# Reshaping a minibinder against a bacterial glycosyl transferase family 28 protein

We start with a 65-residue minibinder of three helices, modelled against a bacterial glycosyl transferase family 28 C-terminal domain-containing protein.

Starting design: NEEEEKELIEYLKQILKKVREEGLSTASLIAMIWLTMEKFPDLEDLVDEFAEKLIEELDKHAEEN

Target: MIFVTVGTHEQPFNRLLLEVDRLIETEKIKEEVYMQTGFSTYIPKFCAFSPLIPFAKFMEMINKARIIITHGGPGSIMPVLYQNKVPIVVPRQKKFREHVDDHQVTFCRHLEYKGRILAVYEIEELEQKIINYDSLITKMKSTLYYPEKEQYLASIINNLEKHINKLFFQKFSSL

Co-folded model of the target and the binder:
Amino acid sequence: MIFVTVGTHEQPFNRLLLEVDRLIETEKIKEEVYMQTGFSTYIPKFCAFSPLIPFAKFMEMINKARIIITHGGPGSIMPVLYQNKVPIVVPRQKKFREHVDDHQVTFCRHLEYKGRILAVYEIEELEQKIINYDSLITKMKSTLYYPEKEQYLASIINNLEKHINKLFFQKFSSL
Amino acid sequence: NEEEEKELIEYLKQILKKVREEGLSTASLIAMIWLTMEKFPDLEDLVDEFAEKLIEELDKHAEEN
């Protein structure tokens, strides 16, 4: 099955939902699709959807799906990478009024360069990423292993704590 | 609004402490981010700044293997 998720950012992401729904209608996608639509205004016609899903269902969908198509939010991408899966990532773009800035594009380019994702910037490219998905990811699976060693996790959590303190300072101390 | 953003940052501090005390794993760090997103669905962008930092840290240690 294919799982599509657009996050919960308030601006619509209709560009992605419309194209996936069109690919179902035109039989370019023949497998089951489920869409998490967020605050988008387009209502899918050819697949099951929900605006919001609980964490347990989101993780179930990531585990079950052959292909995950997601917006460029790090919180949505991270669980997919942790499951050793290569998401198709369509970053939200300011020019389409999908986000206030292009930070998702910048982050998507970084992960693409690292070989972690299949990036789609022009929605017309999505079809070919879906159709050729299995062959495209064959080279990428060897680079997705994340060993879980306690010494690395201790370093990670310490650096996350430092980052939380920086976020607080940056957001609230310049007043 | 600024009050909700402060609540989110305090929530992240508290939940990170619990993850350290109760079972530090990549799975618990991912669960923490998703629980925070569920609690603050209108602040996804702020949670994503934290999630992006986690991905950067994981990538750093993956390269050191």
């Amino acid at each position: 099955m294919i799982f599509v998720t657009v996050g919960t950012h308030e601006q619509p992401f209709n560009r992605l939902l419309l194209e996936v729904d069109r690919l179902i209608e035109t039989e370019k996608i023949k497998e089951e699709v489920y869409m998490q639509t967020g605050f988008s205004t387009y209502i899918p016609k050819f697949c099951a959807f929900s605006p919001l899903i609980p964490f347990a269902k989101f993780m179930e969908m990531i585990n079950k799906a052959r292909i995950i198509i997601t917006h460029g939010g790090p919180g949505s991408i991270m669980p997919v990478l942790y499951q050793n899966k290569v998401p198709i990532v369509v970053p939200r773009q300011k020019k389409f009024r999908e986000h206030v800035d292009d930070h998702q594009v910048t982050f998507c380019r970084h992960l693409e360069y690292k070989g972690r994702i299949l990036a789609v910037y022009e929605i017309e490219e999505l079809e070919q990423k879906i159709i050729n998905y299995d062959s495209l990811i064959t080279k990428m699976k060897s680079t997705l292993y994340y060993p879980e060693k306690e010494q690395y996790l201790a370093s990670i959590i310490n650096n996350l704590e430092k980052h939380i303190n920086k976020l607080f300072f940056q957001k609230f101390s310049s007043l | 609004n600024e009050e909700e953003e402060k609540e989110l940052i305090e929530y992240l501090k508290q939940i990170l402490k619990k993850v350290r005390e109760e079972g530090l794993s990549t799975a618990s760090l991912i669960a923490m981010i998703w629980l925070t997103m569920e609690k603050f669905p209108d602040l996804e962008d702020l949670v994503d700044e934290f999630a992006e930092k986690l991905i950067e840290e994981l990538d750093k240690h993956a390269e050191e293997n």

Let's see how it sits. Helix 1 lies along the target's C-terminal helix, from I157 to F172. Helix 2 covers a hydrophobic patch around target F55, M78 and Y82. Helix 3 runs from target T8 and H9, past P74, toward R116, and also meets the C-terminal helix.

Every structure and outcome here comes from computer prediction and interface scoring, with no experimental confirmation. Mutations always refer to the binder, and each variant is built on, and compared with, the best design so far.

## 1. T26->Q/W34->I

With T26->Q/W34->I, the modelled interface improves, and we keep both mutations. Where threonine rests against target Y82 and E148, glutamine hydrogen-bonds to the backbone of Y146, P147 and K149. Isoleucine retains tryptophan's contact with target F55 but trades F58 and G75 for M59, M78, P79 and Y82. A longer polar reach plausibly suits the loop, and a compact hydrophobe the patch, though we cannot separate their effects.

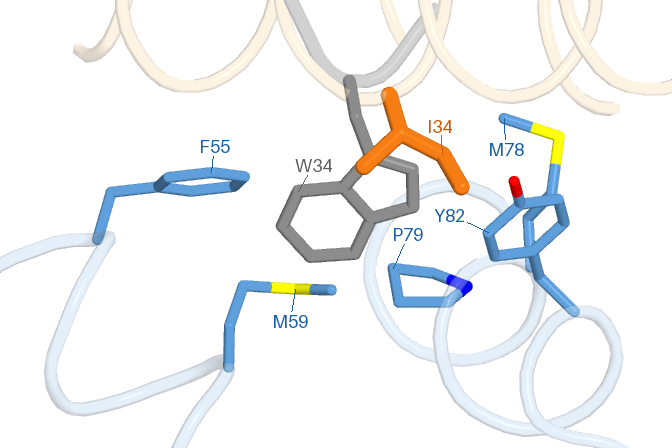
W34->I beside target F55, M59, M78, P79 and Y82, with the old binder laid onto the new pose, the old side chain gray, the new one orange and target residues blue. The close-ups each come from a single predicted structure, whose polar contacts are dashed; the description keeps to bonds found in a majority of the models.

## 2. L29->K/I55->L

The variant L29->K/I55->L ranks far lower. Binder position 55 still meets target M78 and F107, while lysine loses leucine's glancing contacts with target L153, I156 and L160. Helix 2 also sheds hydrophobic contacts, so a charge beside this nonpolar surface may unsettle it.

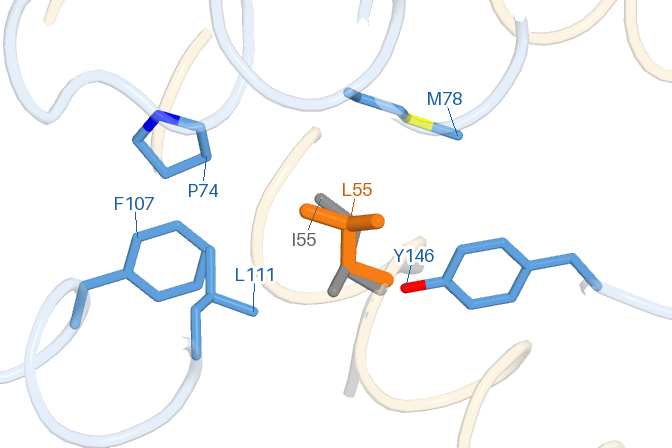
I55->L among target P74, M78, F107, L111 and Y146.

## 3. L16->M/L29->N

Under L16->M/L29->N, the modelled interface deteriorates sharply. Methionine preserves contact with target L160 and E161, but asparagine finds no lasting partner, and binder Q26 loses some of its backbone bonds. Again, a polar residue at binder position 29 accompanies losses along helix 2.

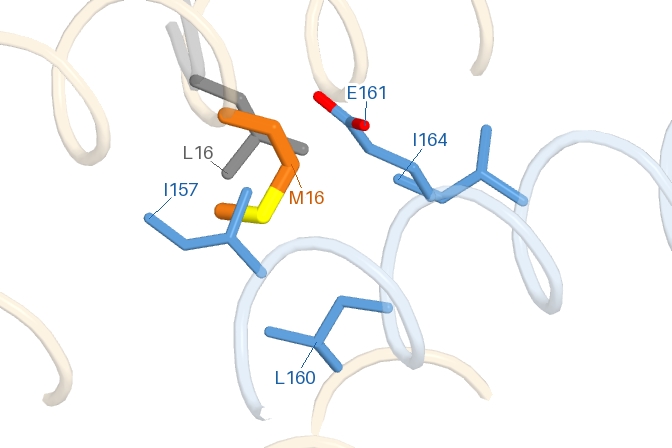
L16->M beside target I157, L160, E161 and I164.

## 4. M32->K/H61->F

The pair M32->K/H61->F is superior by the score and carries forward. Binder position 32 has no steady contact before or after. Phenylalanine keeps histidine's contacts with target Y152 and I156 and adds S155. It may cover that helix more fully, but an indirect contribution from the lysine remains possible.

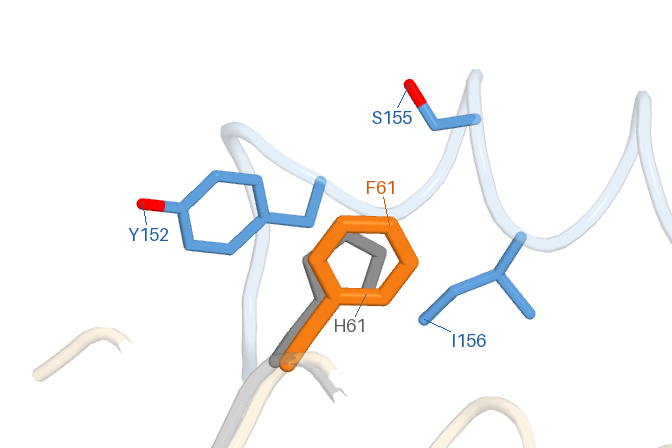
H61->F against target Y152, S155 and I156.

## 5. E44->D/E57->N

Shortening two glutamates, E44->D/E57->N, is predicted to impair binding severely. Aspartate still hydrogen-bonds to target T8 but loses the bonds to the backbone of T8 and H9. Asparagine keeps the bond to target N159, with less packing. Reach appears to matter even when the chemistry stays polar.

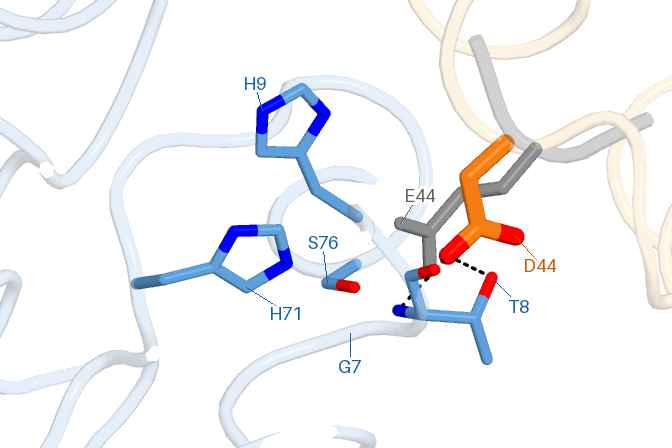
E44->D near target G7, T8, H9, H71 and S76.

## 6. S25->D/L54->F/F61->I

Together, S25->D/L54->F/F61->I rank lower. Binder position 25 stays peripheral. The new phenylalanine adds target I156 to leucine's M78 and L160, while isoleucine gives up target S155. Contacts with target F58 and H103 fall away elsewhere, perhaps because the larger ring shifts the fit.

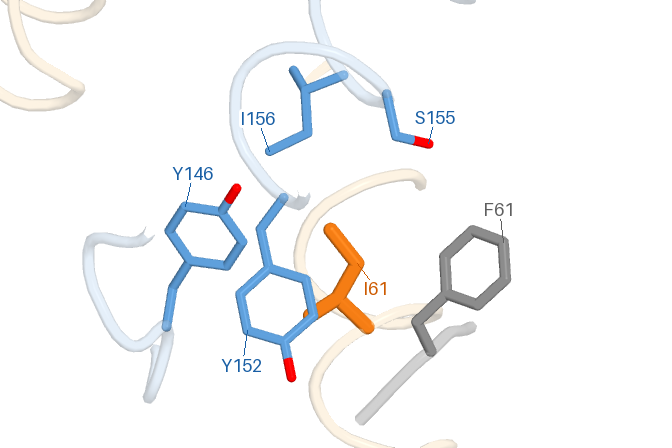
F61->I beside target Y146, Y152, S155 and I156.

## 7. E5->Q/L16->K

Next, E5->Q/L16->K is far inferior by the score. The binder cannot be placed reliably, so we have only the old contacts to read. Binder E5 forms a salt bridge with target K171, and binder L16 nestles against target L160, E161 and I164. The mutations would remove that charge pairing and put a charge into largely nonpolar packing.

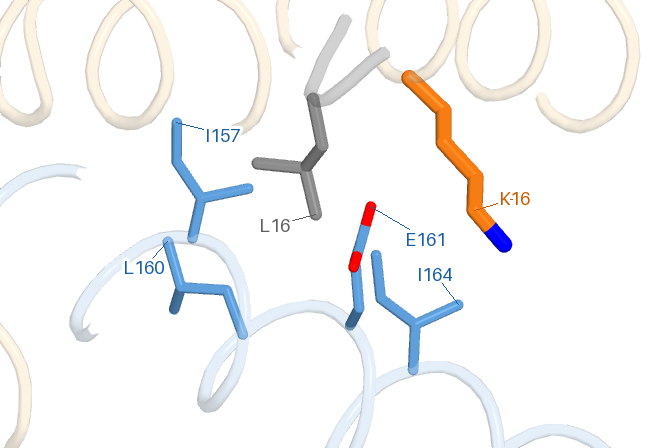
L16->K near target I157, L160, E161 and I164, with the variant laid onto the earlier design's pose.

## 8. L16->K/D59->H

The combination L16->K/D59->H ranks much lower, again with an uncertain pose. Histidine replaces an aspartate that hydrogen-bonds to target H110 and pairs with R116. The lysine shared with variant 7 is the natural suspect, although each variant also removes a salt-bridging acid.

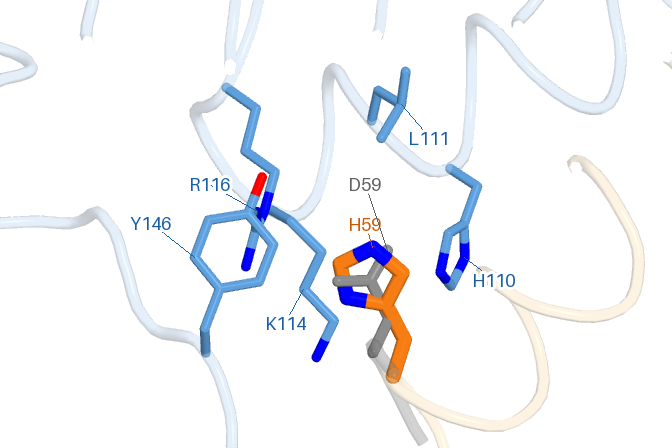
D59->H among target H110, L111, K114, R116 and Y146.

## 9. E49->R/K53->R

With E49->R/K53->R, the modelled interface deteriorates. Binder position 49 exchanges contact with target L167 for a hydrogen bond to Q170, and position 53 stays against target L160 and H163. Small gains and losses elsewhere leave no clear explanation.

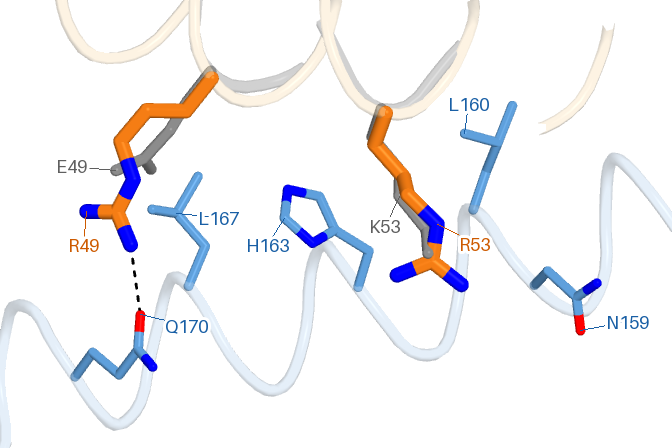
E49->R/K53->R along target N159, L160, H163, L167 and Q170.

## 10. E49->H/L58->V

The variant E49->H/L58->V is predicted to impair binding. Histidine keeps target L167 and adds a hydrogen bond to H163, while valine, like leucine, touches target Y146. These contacts don't explain the decline; notice that gaining a hydrogen bond guarantees nothing.

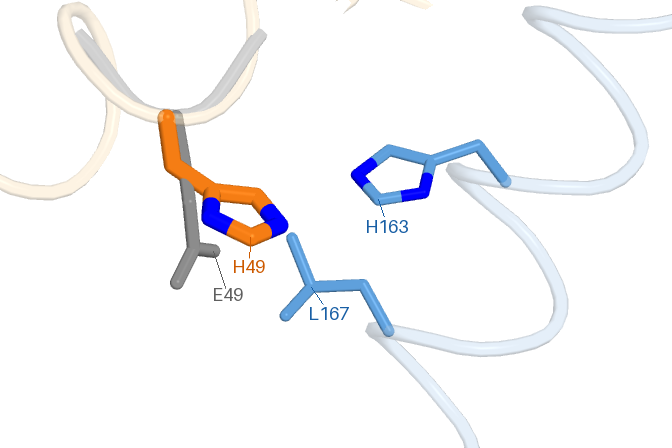
E49->H beside target H163 and L167.

## 11. K13->R/A51->I/A62->D

The set K13->R/A51->I/A62->D ranks higher and becomes the best design so far. Arginine keeps lysine's contact with target I164 and adds a hydrogen bond to N165. Isoleucine offers more nonpolar surface than alanine to the same target residues, P74 and M78. Aspartate turns a passing contact with target R116 into a salt bridge. Each could help, and none is tested alone.

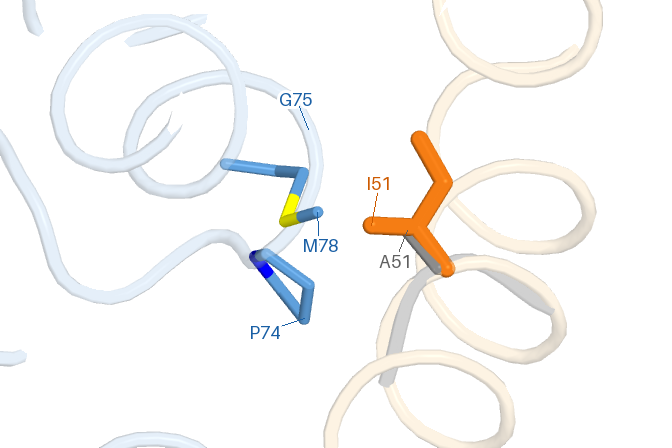
A51->I against target P74, G75 and M78.

## 12. I33->A/E52->Q

After I33->A/E52->Q, the ranking is essentially unchanged, and neither is kept. Binder position 33 lacks a steady partner either way. Glutamine stays against target P74 and F107 but loses glutamate's hydrogen bond to H103. That bond may be dispensable, or offset by contacts gained elsewhere.

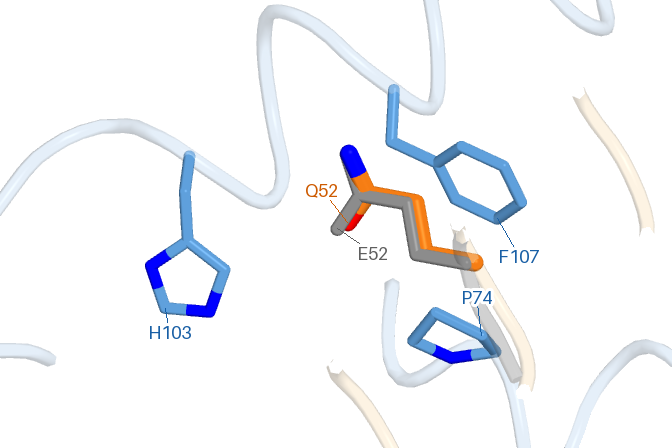
E52->Q near target P74, H103 and F107.

## 13. L16->Y/F61->L

By the score, L16->Y/F61->L is inferior. Tyrosine adds target I157 to leucine's neighbours, and binder position 61 keeps its partners while its backbone gains a bond to target K149. Binder E5 and L46, however, lose packing around target K171 and L167, so accommodating tyrosine may carry a cost farther along the helix.

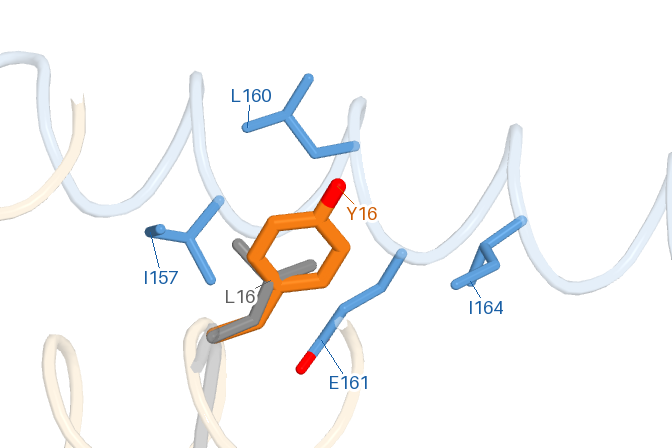
L16->Y beside target I157, L160, E161 and I164.

## 14. L24->P/L29->F

With L24->P/L29->F, the modelled interface deteriorates markedly. Both leucines only graze the target, whereas proline meets target E150 and L153, and phenylalanine meets I157. Meanwhile, binder Q26 loses hydrogen bonds to target P147 and E148. A stiffer loop or a bulkier side chain may displace the start of helix 2.

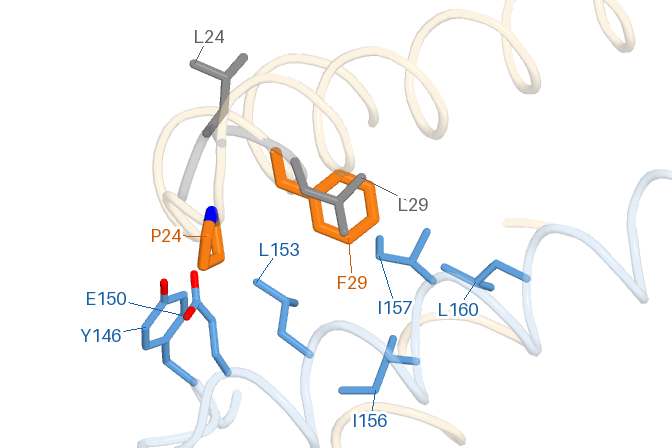
L24->P/L29->F near target Y146, E150, L153, I156, I157 and L160.

## 15. L54->Q/F61->M

The pair L54->Q/F61->M is predicted to impair binding greatly. Glutamine leaves leucine's partner, target L160, to hydrogen-bond with N159. Methionine keeps target Y152 but swaps K149 and I156 for Q151 and S155. Binder I34 also loses target M78 and Y82, suggesting a wider rearrangement, possibly from losing a central hydrophobe.

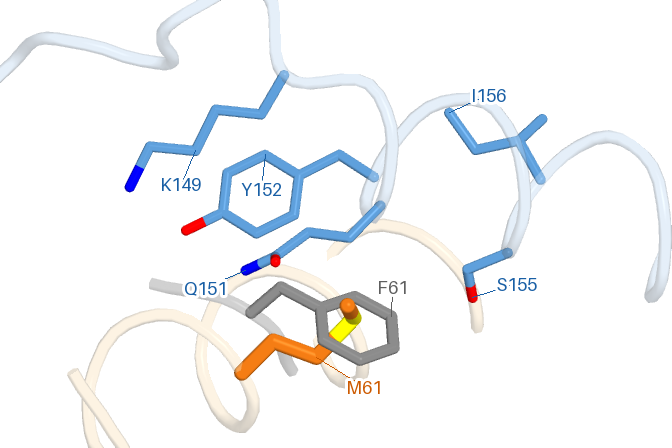
F61->M among target K149, Q151, Y152, S155 and I156.

## 16. L12->E/E57->S

Here, L12->E/E57->S ranks far lower. Glutamate only brushes target I164, which leucine sits against, and serine loses target I156 and the hydrogen bond to N159. A charge facing a hydrophobe and a side chain too short to reach are both plausible costs.

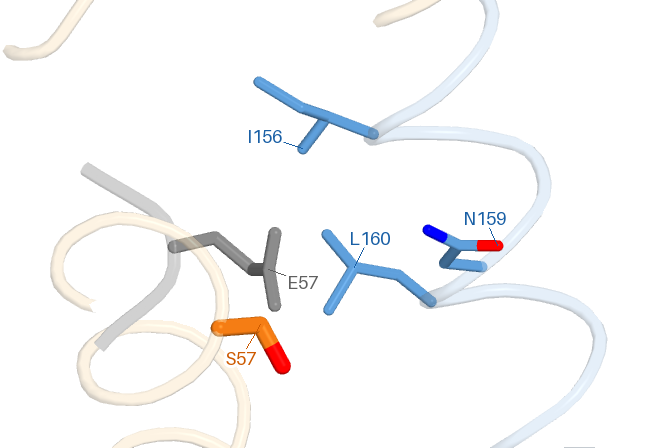
E57->S beside target I156, N159 and L160.

## 17. D45->L/F61->Q

The variant D45->L/F61->Q is about level by the score and is not adopted. Leucine loses only aspartate's faint contact with target H9. Glutamine meets target K149, Y152 and I156 just as phenylalanine does, so an aromatic ring seems unnecessary here.

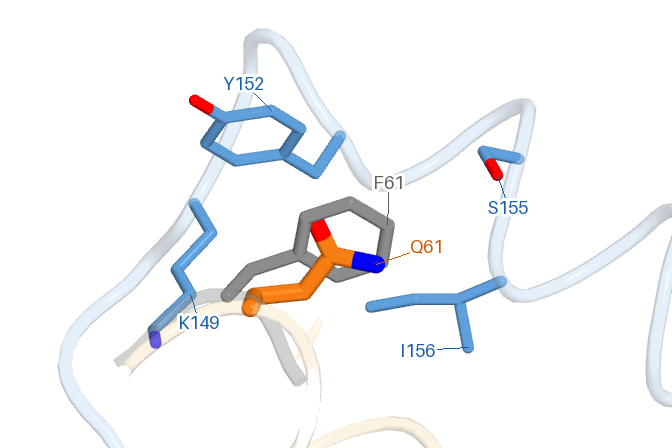
F61->Q against target K149, Y152, S155 and I156.

## 18. M37->A/E64->R

With M37->A/E64->R, predicted binding holds roughly steady, and neither carries forward. Alanine gives up methionine's contacts with target F55 and G75. Arginine, replacing an unengaged glutamate, bonds to the backbone of target T143 but approaches the like-charged R116. These effects may cancel, or each may be small.

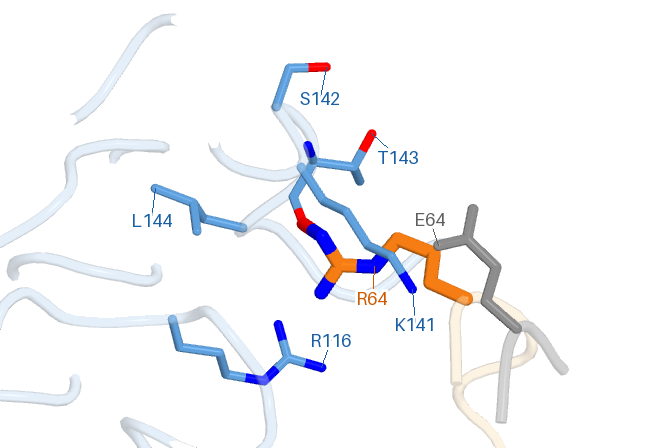
E64->R near target R116, K141, S142, T143 and L144.

## 19. F50->L/I51->K

The combination F50->L/I51->K is far inferior by the score, and no dependable pose emerges. Before mutation, phenylalanine lies against target L160 and I164, and isoleucine against P74 and M78. Burying lysine there is probably costly, and the smaller leucine may also leave a gap.

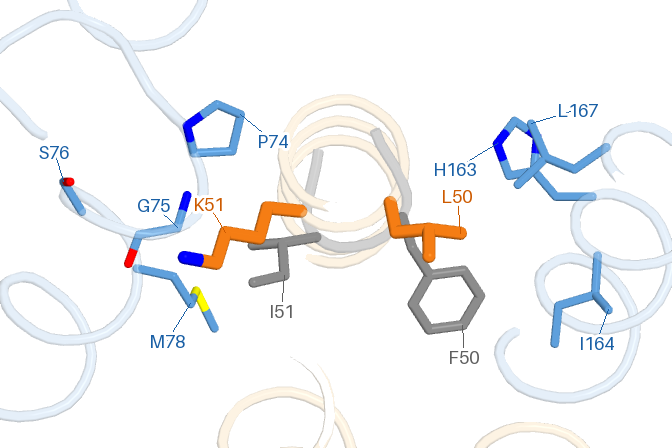
F50->L/I51->K near target P74, M78, H163, I164 and L167, with the variant laid onto the earlier design's pose.

## What this target wants from a binder

The best design overall is variant 11, which ranks far higher than the start and has a confidently predicted interface. It carries K13->R/T26->Q/M32->K/W34->I/A51->I/H61->F/A62->D.

Final design: NEEEEKELIEYLRQILKKVREEGLSQASLIAKIILTMEKFPDLEDLVDEFIEKLIEELDKFDEEN

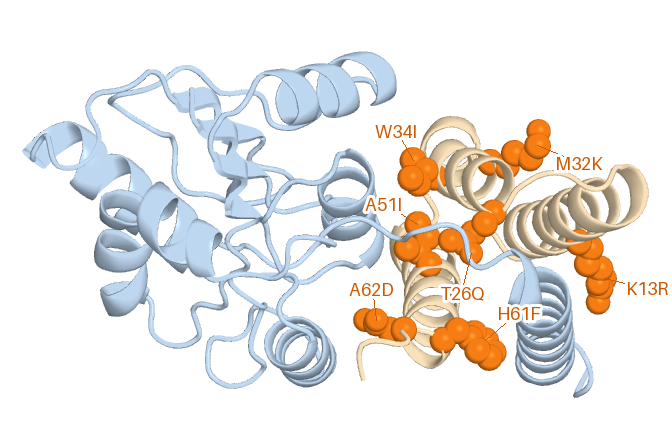
The whole final complex, with the target pale blue, the binder pale orange and side chains that differ from the start as orange spheres.

Because the mutations come in groups, our lessons about single positions are inferences. The predictions favor a well-fitted hydrophobic centre: binder L12, L16, F50 and L54 along target L160 and I164, and binder I34 and I51 on the patch spanning target F55, P74, M78 and Y82.

Around that centre, they favor polar side chains with enough reach. Binder Q26 bonds to the target backbone from Y146 to K149, binder E44 to target T8 and H9, and binder E57 and R13 to target N159 and N165, respectively. Acids at binder positions 59 and 62 complement target R116. Binder positions 33, 37, 45, 52, 61 and 64 appear to allow some change.

The predictions disfavor charged or polar replacements in the hydrophobic centre, extra bulk at binder positions 16 and 54, and shorter side chains at 44 and 57. They also favor leaving binder L29 alone: it makes little direct contact, yet every variant that replaces it ranks far lower.